# Tuning a nanobody's loops against CO040

The starting design is a 126-residue nanobody that rests its three CDR loops on the tetrapod protein CO040.

Target sequence: MLGRVCRPAVSVTAVARAAAVRAHTMPRKEGKEGKGRKTEPPAAAHPAGPVVLDKSGSVLIAVHAKPGSKLNAVTDVTTEAVGVAIAAPPTEGEANAELCLYLSKVLEVRKSEVNLHKGGKSREKVVKISAAITPEVVLEKLKSEASKS

Starting nanobody: QVQLVESGGGLVQAGGSLRLSCAVSGRTSSVRQVGWFRQAPGKEREFVATILDVFDLELYADSVKGRFTISRDTAKNMVFLQMNSLKIEDTALYYCAVSKLYYSYTYPNPDVYDYWGQGTQVTVSS

A model of the two together, with the target as the first chain:
Amino acid sequence: MLGRVCRPAVSVTAVARAAAVRAHTMPRKEGKEGKGRKTEPPAAAHPAGPVVLDKSGSVLIAVHAKPGSKLNAVTDVTTEAVGVAIAAPPTEGEANAELCLYLSKVLEVRKSEVNLHKGGKSREKVVKISAAITPEVVLEKLKSEASKS
Amino acid sequence: QVQLVESGGGLVQAGGSLRLSCAVSGRTSSVRQVGWFRQAPGKEREFVATILDVFDLELYADSVKGRFTISRDTAKNMVFLQMNSLKIEDTALYYCAVSKLYYSYTYPNPDVYDYWGQGTQVTVSS
């Protein structure tokens, strides 16, 4: 899938109203019908996917961890999570440390700027990037790494 | 495939508090983001708050920051809106809504939410 999802880039500000809000304009709808007439999302409103910006300016990544692999790899980037094969035993401490180290190399940020935010004992993890990097750049680097199949 | 039932609305005096609940059922494992919206008579539906599931990221409209808190109980598939320091202008029909995707920029747009509840009325009197 090569499509730039929507043509225009990021719609920008988390606090701004997207242009199409007026759209659709559900001016008279009361949610009774759950209206199948969802006005379409604005052309620039694509999902964030598995990489979002938190209020402090840090970037959060939803990760599906796959420990016990022979090589570190970003295996896929879906709308729900980034799949990461981890070249570490499936013990929590070793896999978590290797995940953060690997992602710091993929994202070209300092190891100290990559921390496990949630999911220490789970394959469903959230990794926090405290570097000066945008969700868009993070997603781009992860997708690029995934294409090195 | 996802059903939403709001509760907890009612009549309350200005300055008071109220807690809304949203019970989420059906294919709840597909739920990624839950939002609260409100609609006053003669006005368009406006965004109140949202929470992004796995991230536990809470985002609020400026008009409610510091007064309202969104939270969830994942074991019970419940999402809550705690409303404190209520004002007359908070009077509205309040809806919860669900998206199966994450939206970190366009979350105030109702159109990105896939399923909606029927709403619960909140009336704030002077």
């Amino acid at each position: 899938m090569l499509g730039r999802v929507c043509r225009p880039a990021v719609s920008v500000t988390a606090v701004a109203r997207a242009a199409a809000v007026r759209a659709h304009t559900m001016p008279r709808k009361e949610g009774k019908e759950g209206k199948g007439r969802k006005t379409e999302p604005p052309a620039a409103a694509h999902p964030a996917g598995p990489v979002v910006l938190d209020k402090s300016g840090s970037v959060l990544i939803a990760v599906h961890a796959k420990p016990g692999s022979k090589l570190n790899a970003v295996t896929d980037v879906t709308t729900e999570a980034v799949g990461v094969a981890i070249a570490a035993p499936p013990t929590e401490g070793e896999a978590n440390a290797e995940l953060c180290l690997y992602l710091s190399k993929v994202l070209e940020v300092r190891k100290s700027e990559v921390n496990l935010h949630k999911g220490g004992k789970s394959r469903e993890k959230v990794v926090k990037i405290s570097a000066a990097i945008t969700p868009e750049v993070v997603l781009e680097k992860l997708k690029s790494e995934a294409s090195k199949s | 495939q996802v059903q939403l039932v709001e509760s907890g609305g009612g009549l309350v005096q200005a300055g008071g508090s109220l807690r809304l609940s949203c019970a989420v059922s059906g294919r709840t494992s597909s739920v990624r983001q839950v939002g609260w919206f409100r609609q006053a008579p003669g006005k368009e539906r406006e965004f109140v708050a949202t929470i992004l599931d796995v991230f536990d990221l809470e985002l609020y409209a400026d008009s409610v920051k510091g007064r309202f808190t969104i939270s969830r109980d994942t074991a019970k598939n419940m999402v809550f809106l705690q409303m404190n320091s209520l004002k007359i202008e908070d009077t509205a029909l309040y809806y919860c809504a669900v998206s199966k995707l994450y939206y970190s920029y366009t979350y105030p747009n109702p159109d990105v939410y896939d399923y909606w509840g029927q709403g619960t009325q909140v009336t704030v009197s002077s």

Numbering runs sequentially along each chain, not by an antibody scheme. CDR2 covers a largely hydrophobic patch on the target's strands, CDR3 follows the target loop around Ala45 to Ala48, and CDR1 reaches target Glu80. All structures here are computed, and every change in binding is a structure predictor's assessment of the interface, not a measurement. Mutations are always in the nanobody.

## The strand patch and the loops beside it

The first mutant is p.Phe55Leu + p.Tyr103Leu + p.Pro108Glu. Phe55 lies against target Pro50, Val52, Leu60, Ile61, Ala62 and Val126, Tyr103 against target His46 and Pro47, and Pro108 has no stable partner. Predicted affinity falls sharply, and no reliable pose emerges. Leucine may cover these surfaces less well than a ring, though the three effects cannot be separated.

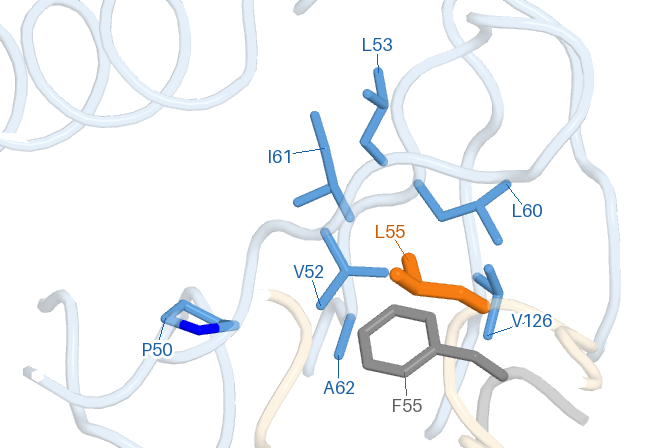
p.Phe55Leu near target Val52, Leu60 and Val126, with the old side chain gray, the new one orange and target residues blue. Here and below, any dashes link polar atoms that lie close in one sampled model; the text goes by what most predictions agree on, which may be fewer bonds.

Next comes p.Tyr102Ser + p.Asn109Val. Tyr102 forms a backbone-to-backbone hydrogen bond with target Ala48, while Asn109 makes no lasting contact. The calculation strongly disfavors the pair and cannot place the nanobody with confidence. Serine could make the same backbone bond, so a change in loop shape is one possible explanation.

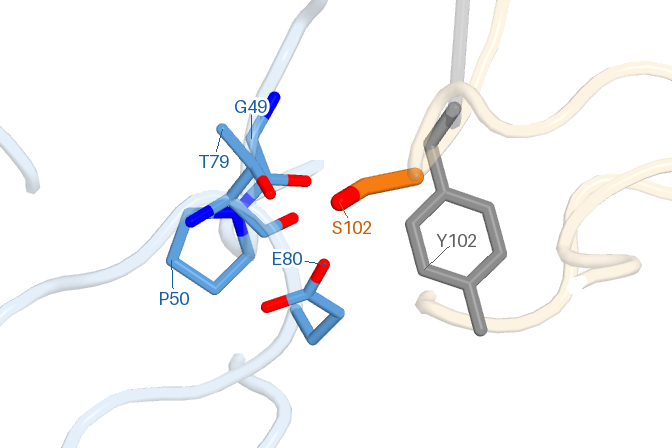
p.Tyr102Ser near target Gly49, Pro50 and Glu80.

In p.Arg32Glu + p.Leu57Thr, the original residues touch target Glu80 and Asp54, respectively. Predicted binding is greatly reduced, with no trustworthy pose. Glutamate would plausibly repel Glu80, and threonine offers less nonpolar surface than leucine.

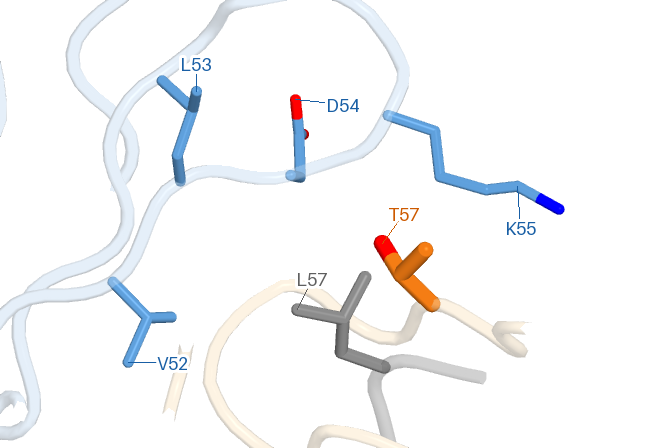
p.Leu57Thr beside target Val52 and Asp54.

The mutant p.Leu57Phe + p.Tyr107Leu again replaces the leucine against target Asp54, along with a tyrosine lacking a regular partner. Predicted affinity drops steeply and the placement becomes uncertain. With threonine also faring badly, position 57 may need leucine's particular shape, although neither substitution is tested alone.

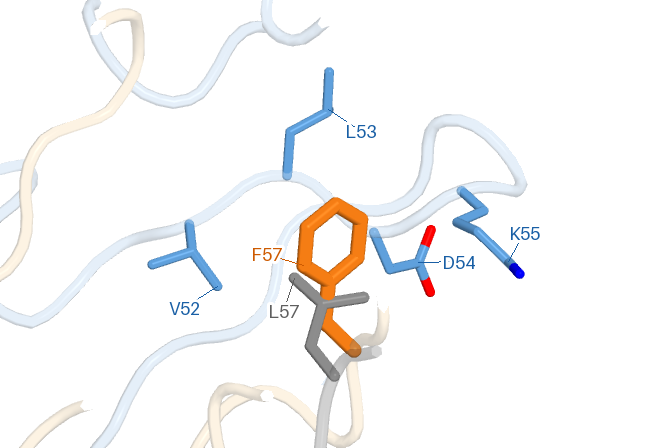
p.Leu57Phe beside target Asp54 and Lys55.

With p.Phe55Leu + p.Asp56Leu, both the ring on the strand patch and Asp56's salt bridge to target Lys118 are replaced. This is heavily disfavored by the calculation, which finds no convincing pose. Leucine cannot pair with lysine's charge, probably compounding the loss of the ring.

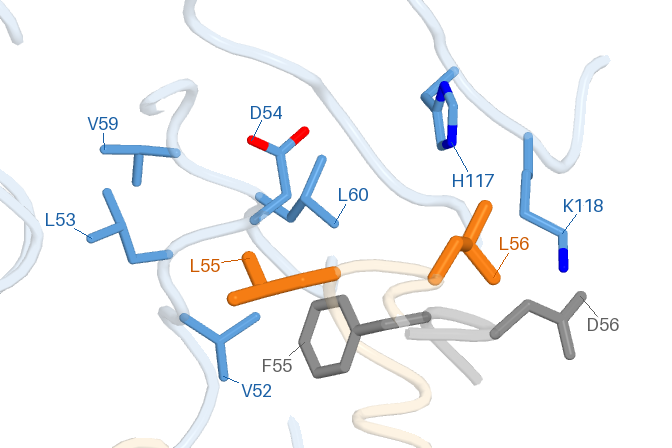
p.Phe55Leu + p.Asp56Leu near target Val52, Leu60 and Lys118.

Then p.Phe55Trp + p.Pro110Thr + p.Asp114Ser enlarges the ring on the patch and changes two CDR3 residues without persistent contacts. Predicted binding is much reduced, again without a dependable pose. Tryptophan may be too bulky, or the other mutations may unsettle CDR3.

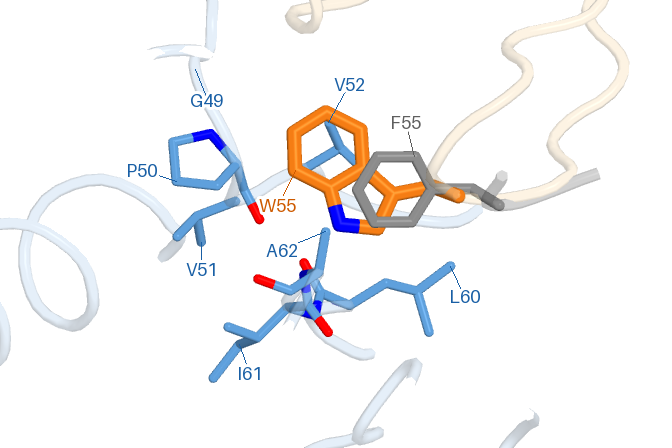
p.Phe55Trp near target Pro50, Val52 and Ala62.

## The middle of CDR3

The mutant p.Tyr103His + p.Tyr105Leu alters the ring on target His46 and Pro47 and the one that touches and hydrogen-bonds to target Glu136. Predicted binding is essentially unchanged, so the starting design remains the best design so far. In a shifted pose, His103 grazes target Ala48, Leu105 meets target His46, and nanobody Val54 gains a backbone hydrogen bond to target Lys118. The Glu136 bond looks dispensable, perhaps because new contacts compensate.

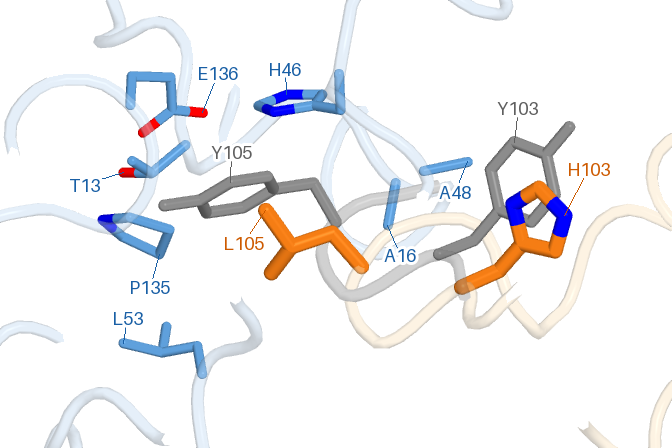
p.Tyr103His + p.Tyr105Leu near target His46, Ala48 and Glu136.

In p.Ser104Pro + p.Asp111Thr, the serine sits against target Val52 and the aspartate has no consistent contact. Predicted affinity falls. Pro104 still touches Val52, Thr111 brushes target His46, and the pose moves, adding backbone hydrogen bonds from nanobody Val54 and Tyr102 to target Lys118 and Gly49, respectively. These contacts do not explain the decline, though proline might strain the loop.

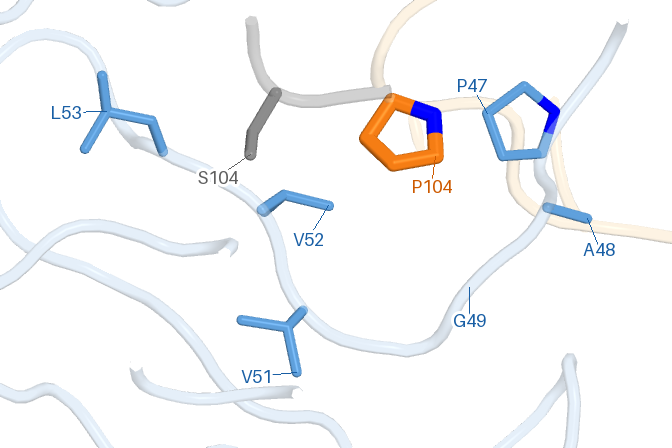
p.Ser104Pro near target Ala48 and Val52.

## The flanks of CDR2 and CDR3

The pair p.Leu59Gln + p.Tyr107Leu replaces a leucine resting on target Lys55 and the partnerless Tyr107. Predicted binding is improved, making this the best design so far. Neither new residue holds a contact, but the nanobody resettles so that Leu57 reaches target Leu60. Glutamine may suit an exposed position better. Since Leu107 is tolerated here, Phe57 becomes the likelier cause of the earlier drop.

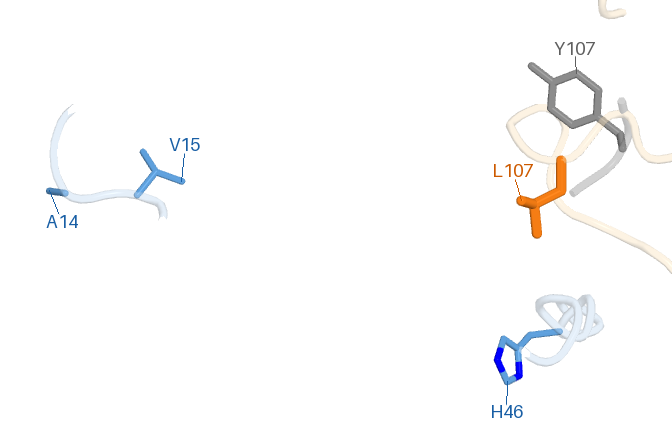
p.Tyr107Leu near target Ala14, Val15 and His46.

On that background, p.Gln59Leu + p.Asn109Arg changes two residues without stable contacts. The calculation disfavors it, so Gln59 and Asn109 stay. The pose shifts and Arg109 hydrogen-bonds to the backbone of target Ala43, while Leu59 finds no lasting partner. Restoring an exposed leucine may cost more than that bond provides.

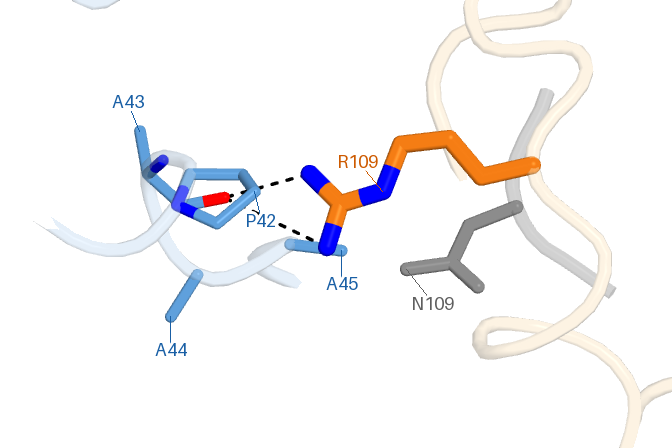
p.Asn109Arg beside target Pro42, Ala43 and Ala44.

## Around target Lys118 and Ala48

Next, p.Phe55Ile + p.Asp56Tyr + p.Tyr102Met changes the ring on the strand patch, the salt bridge to target Lys118 and the residue bonded to target Ala48. Predicted affinity plunges, and no credible pose remains. Losing the ring and charge together is a likely reason, as with the double leucine mutant.

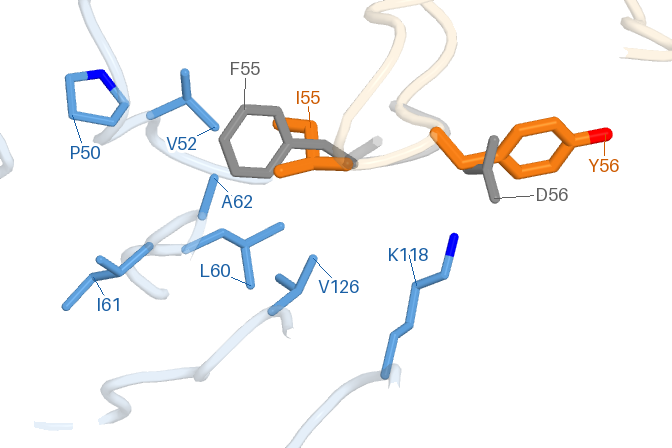
p.Phe55Ile + p.Asp56Tyr near target Val52, Leu60 and Lys118.

The mutant p.Asp56Pro + p.Tyr102Glu + p.Ser104Gly keeps Phe55 but alters the same salt bridge and backbone-bonded residue, plus a serine that now only skims target Ala48. Predicted binding is severely reduced and the pose is unresolved. Beyond the lost salt bridge, proline and glycine could reshape both loops, and Glu102 might be repelled by target Glu80.

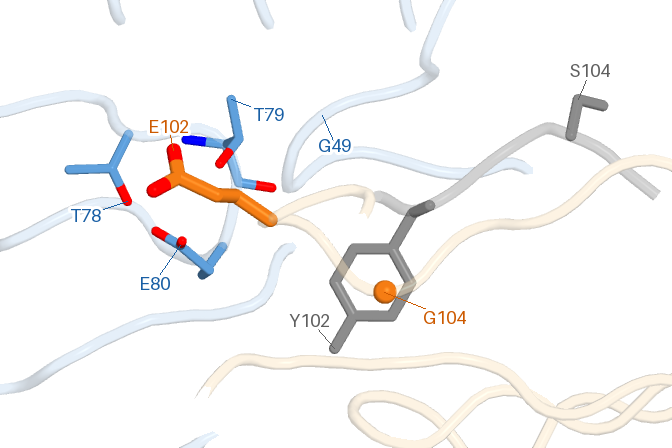
p.Tyr102Glu + p.Ser104Gly near target Thr79 and Glu80.

## The rim and the proline-rich target loop

In p.Asp53Leu + p.Tyr105Glu, the aspartate has no regular contact and the tyrosine now only lightly touches target Leu53 and Lys55. Predicted affinity rises, and both mutations join the best design so far. Neither new side chain keeps a contact, and the adjusted pose loses Leu57's contact with target Leu60. The contacts leave this gain unexplained.

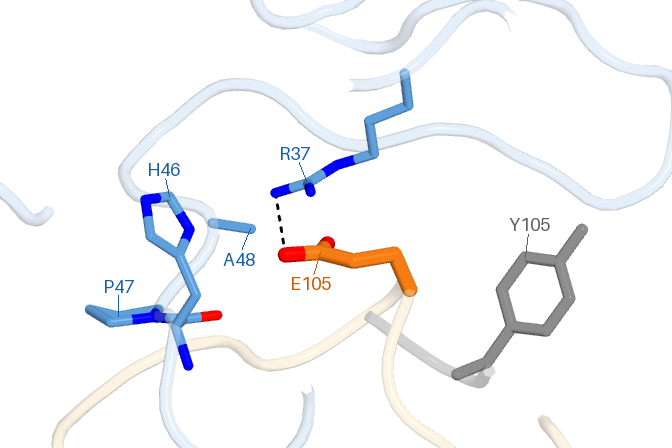
p.Tyr105Glu near target Arg37, His46 and Pro47.

The mutant p.Leu101Tyr + p.Leu107Tyr + p.Asn109Arg replaces a leucine on target Pro47 and two residues with no steady partners. It is favored by the calculation and becomes the best design so far. Tyr101 spans target Pro41, Pro47 and Thr79, and Arg109 hydrogen-bonds to the backbone of target Ala43 and Ala44. As the pose shifts, nanobody Thr106 settles on target Ala45, while the restored Tyr107 still lacks a partner. Aromatic rings stack well on proline and arginine readily bonds to backbone carbonyls, so both may contribute. Arg109's presence here also points to Leu59 as the earlier liability.

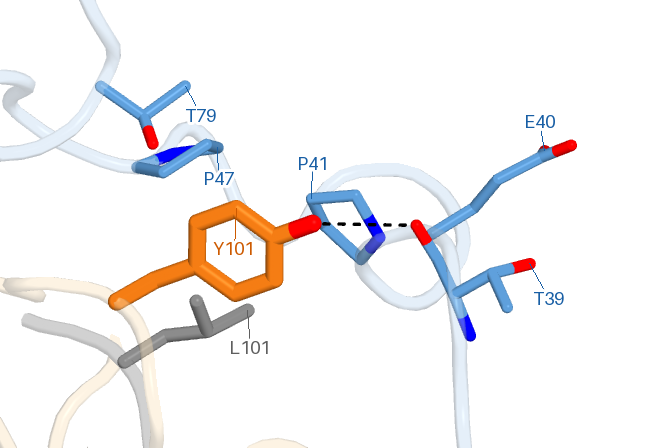
p.Leu101Tyr among target Pro41, Pro47 and Thr79.

In p.Leu53Pro + p.Ser104Tyr, the original residues make only glancing contact with target Lys118 and Ala48, respectively. Predicted affinity falls a long way. In the altered pose, Pro53 still grazes Lys118, and Tyr104 presses on target Ala48 and Leu53. The added contact does not account for the loss; proline may distort CDR2, or tyrosine may displace CDR3.

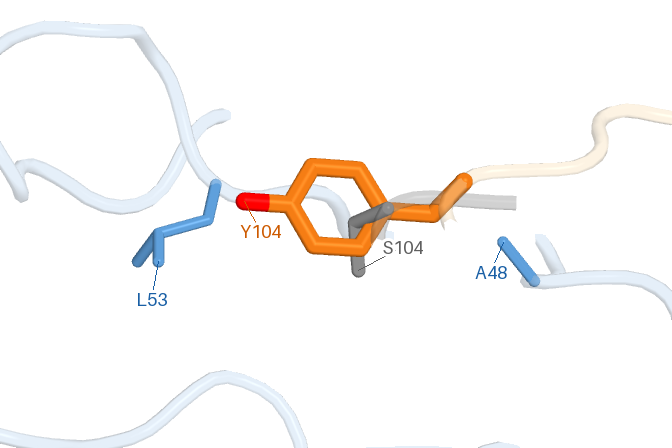
p.Ser104Tyr against target Ala48 and Leu53.

## The interface as a whole

The best design overall carries p.Asp53Leu + p.Leu59Gln + p.Leu101Tyr + p.Tyr105Glu + p.Asn109Arg. Its predicted binding is far better than the starting design's, and its interface is modelled with confidence.

Final nanobody: QVQLVESGGGLVQAGGSLRLSCAVSGRTSSVRQVGWFRQAPGKEREFVATILLVFDLEQYADSVKGRFTISRDTAKNMVFLQMNSLKIEDTALYYCAVSKYYYSETYPRPDVYDYWGQGTQVTVSS

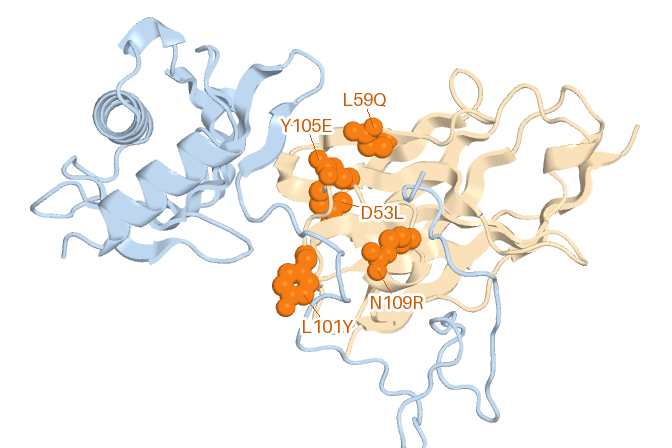
The final complex, with the target pale blue, the nanobody pale orange and side chains that differ from the start as orange spheres.

On the target's strands, the predictions favor phenylalanine at nanobody position 55 for the hydrophobic patch, leucine at 57 against target Val52 and Asp54, and aspartate at 56 to pair with target Lys118. Nanobody Arg32 supplies a second salt bridge, to target Glu80.

Along the target's proline-rich loop, they favor rings at nanobody positions 101 and 103, Tyr102 with its backbone bond to target Ala48, and hydrogen-bonding side chains, Thr106 and Arg109, facing the target backbone from Ala43 to Ala45. Polar residues suit positions 59 and 105, while leucine is accommodated at 53.

The predictions argue against resizing Phe55 or Leu57, removing or reversing the paired charges, replacing Tyr102 or Ser104, and adding proline to these loops. Because every mutant combines mutations, each single-position preference remains an inference.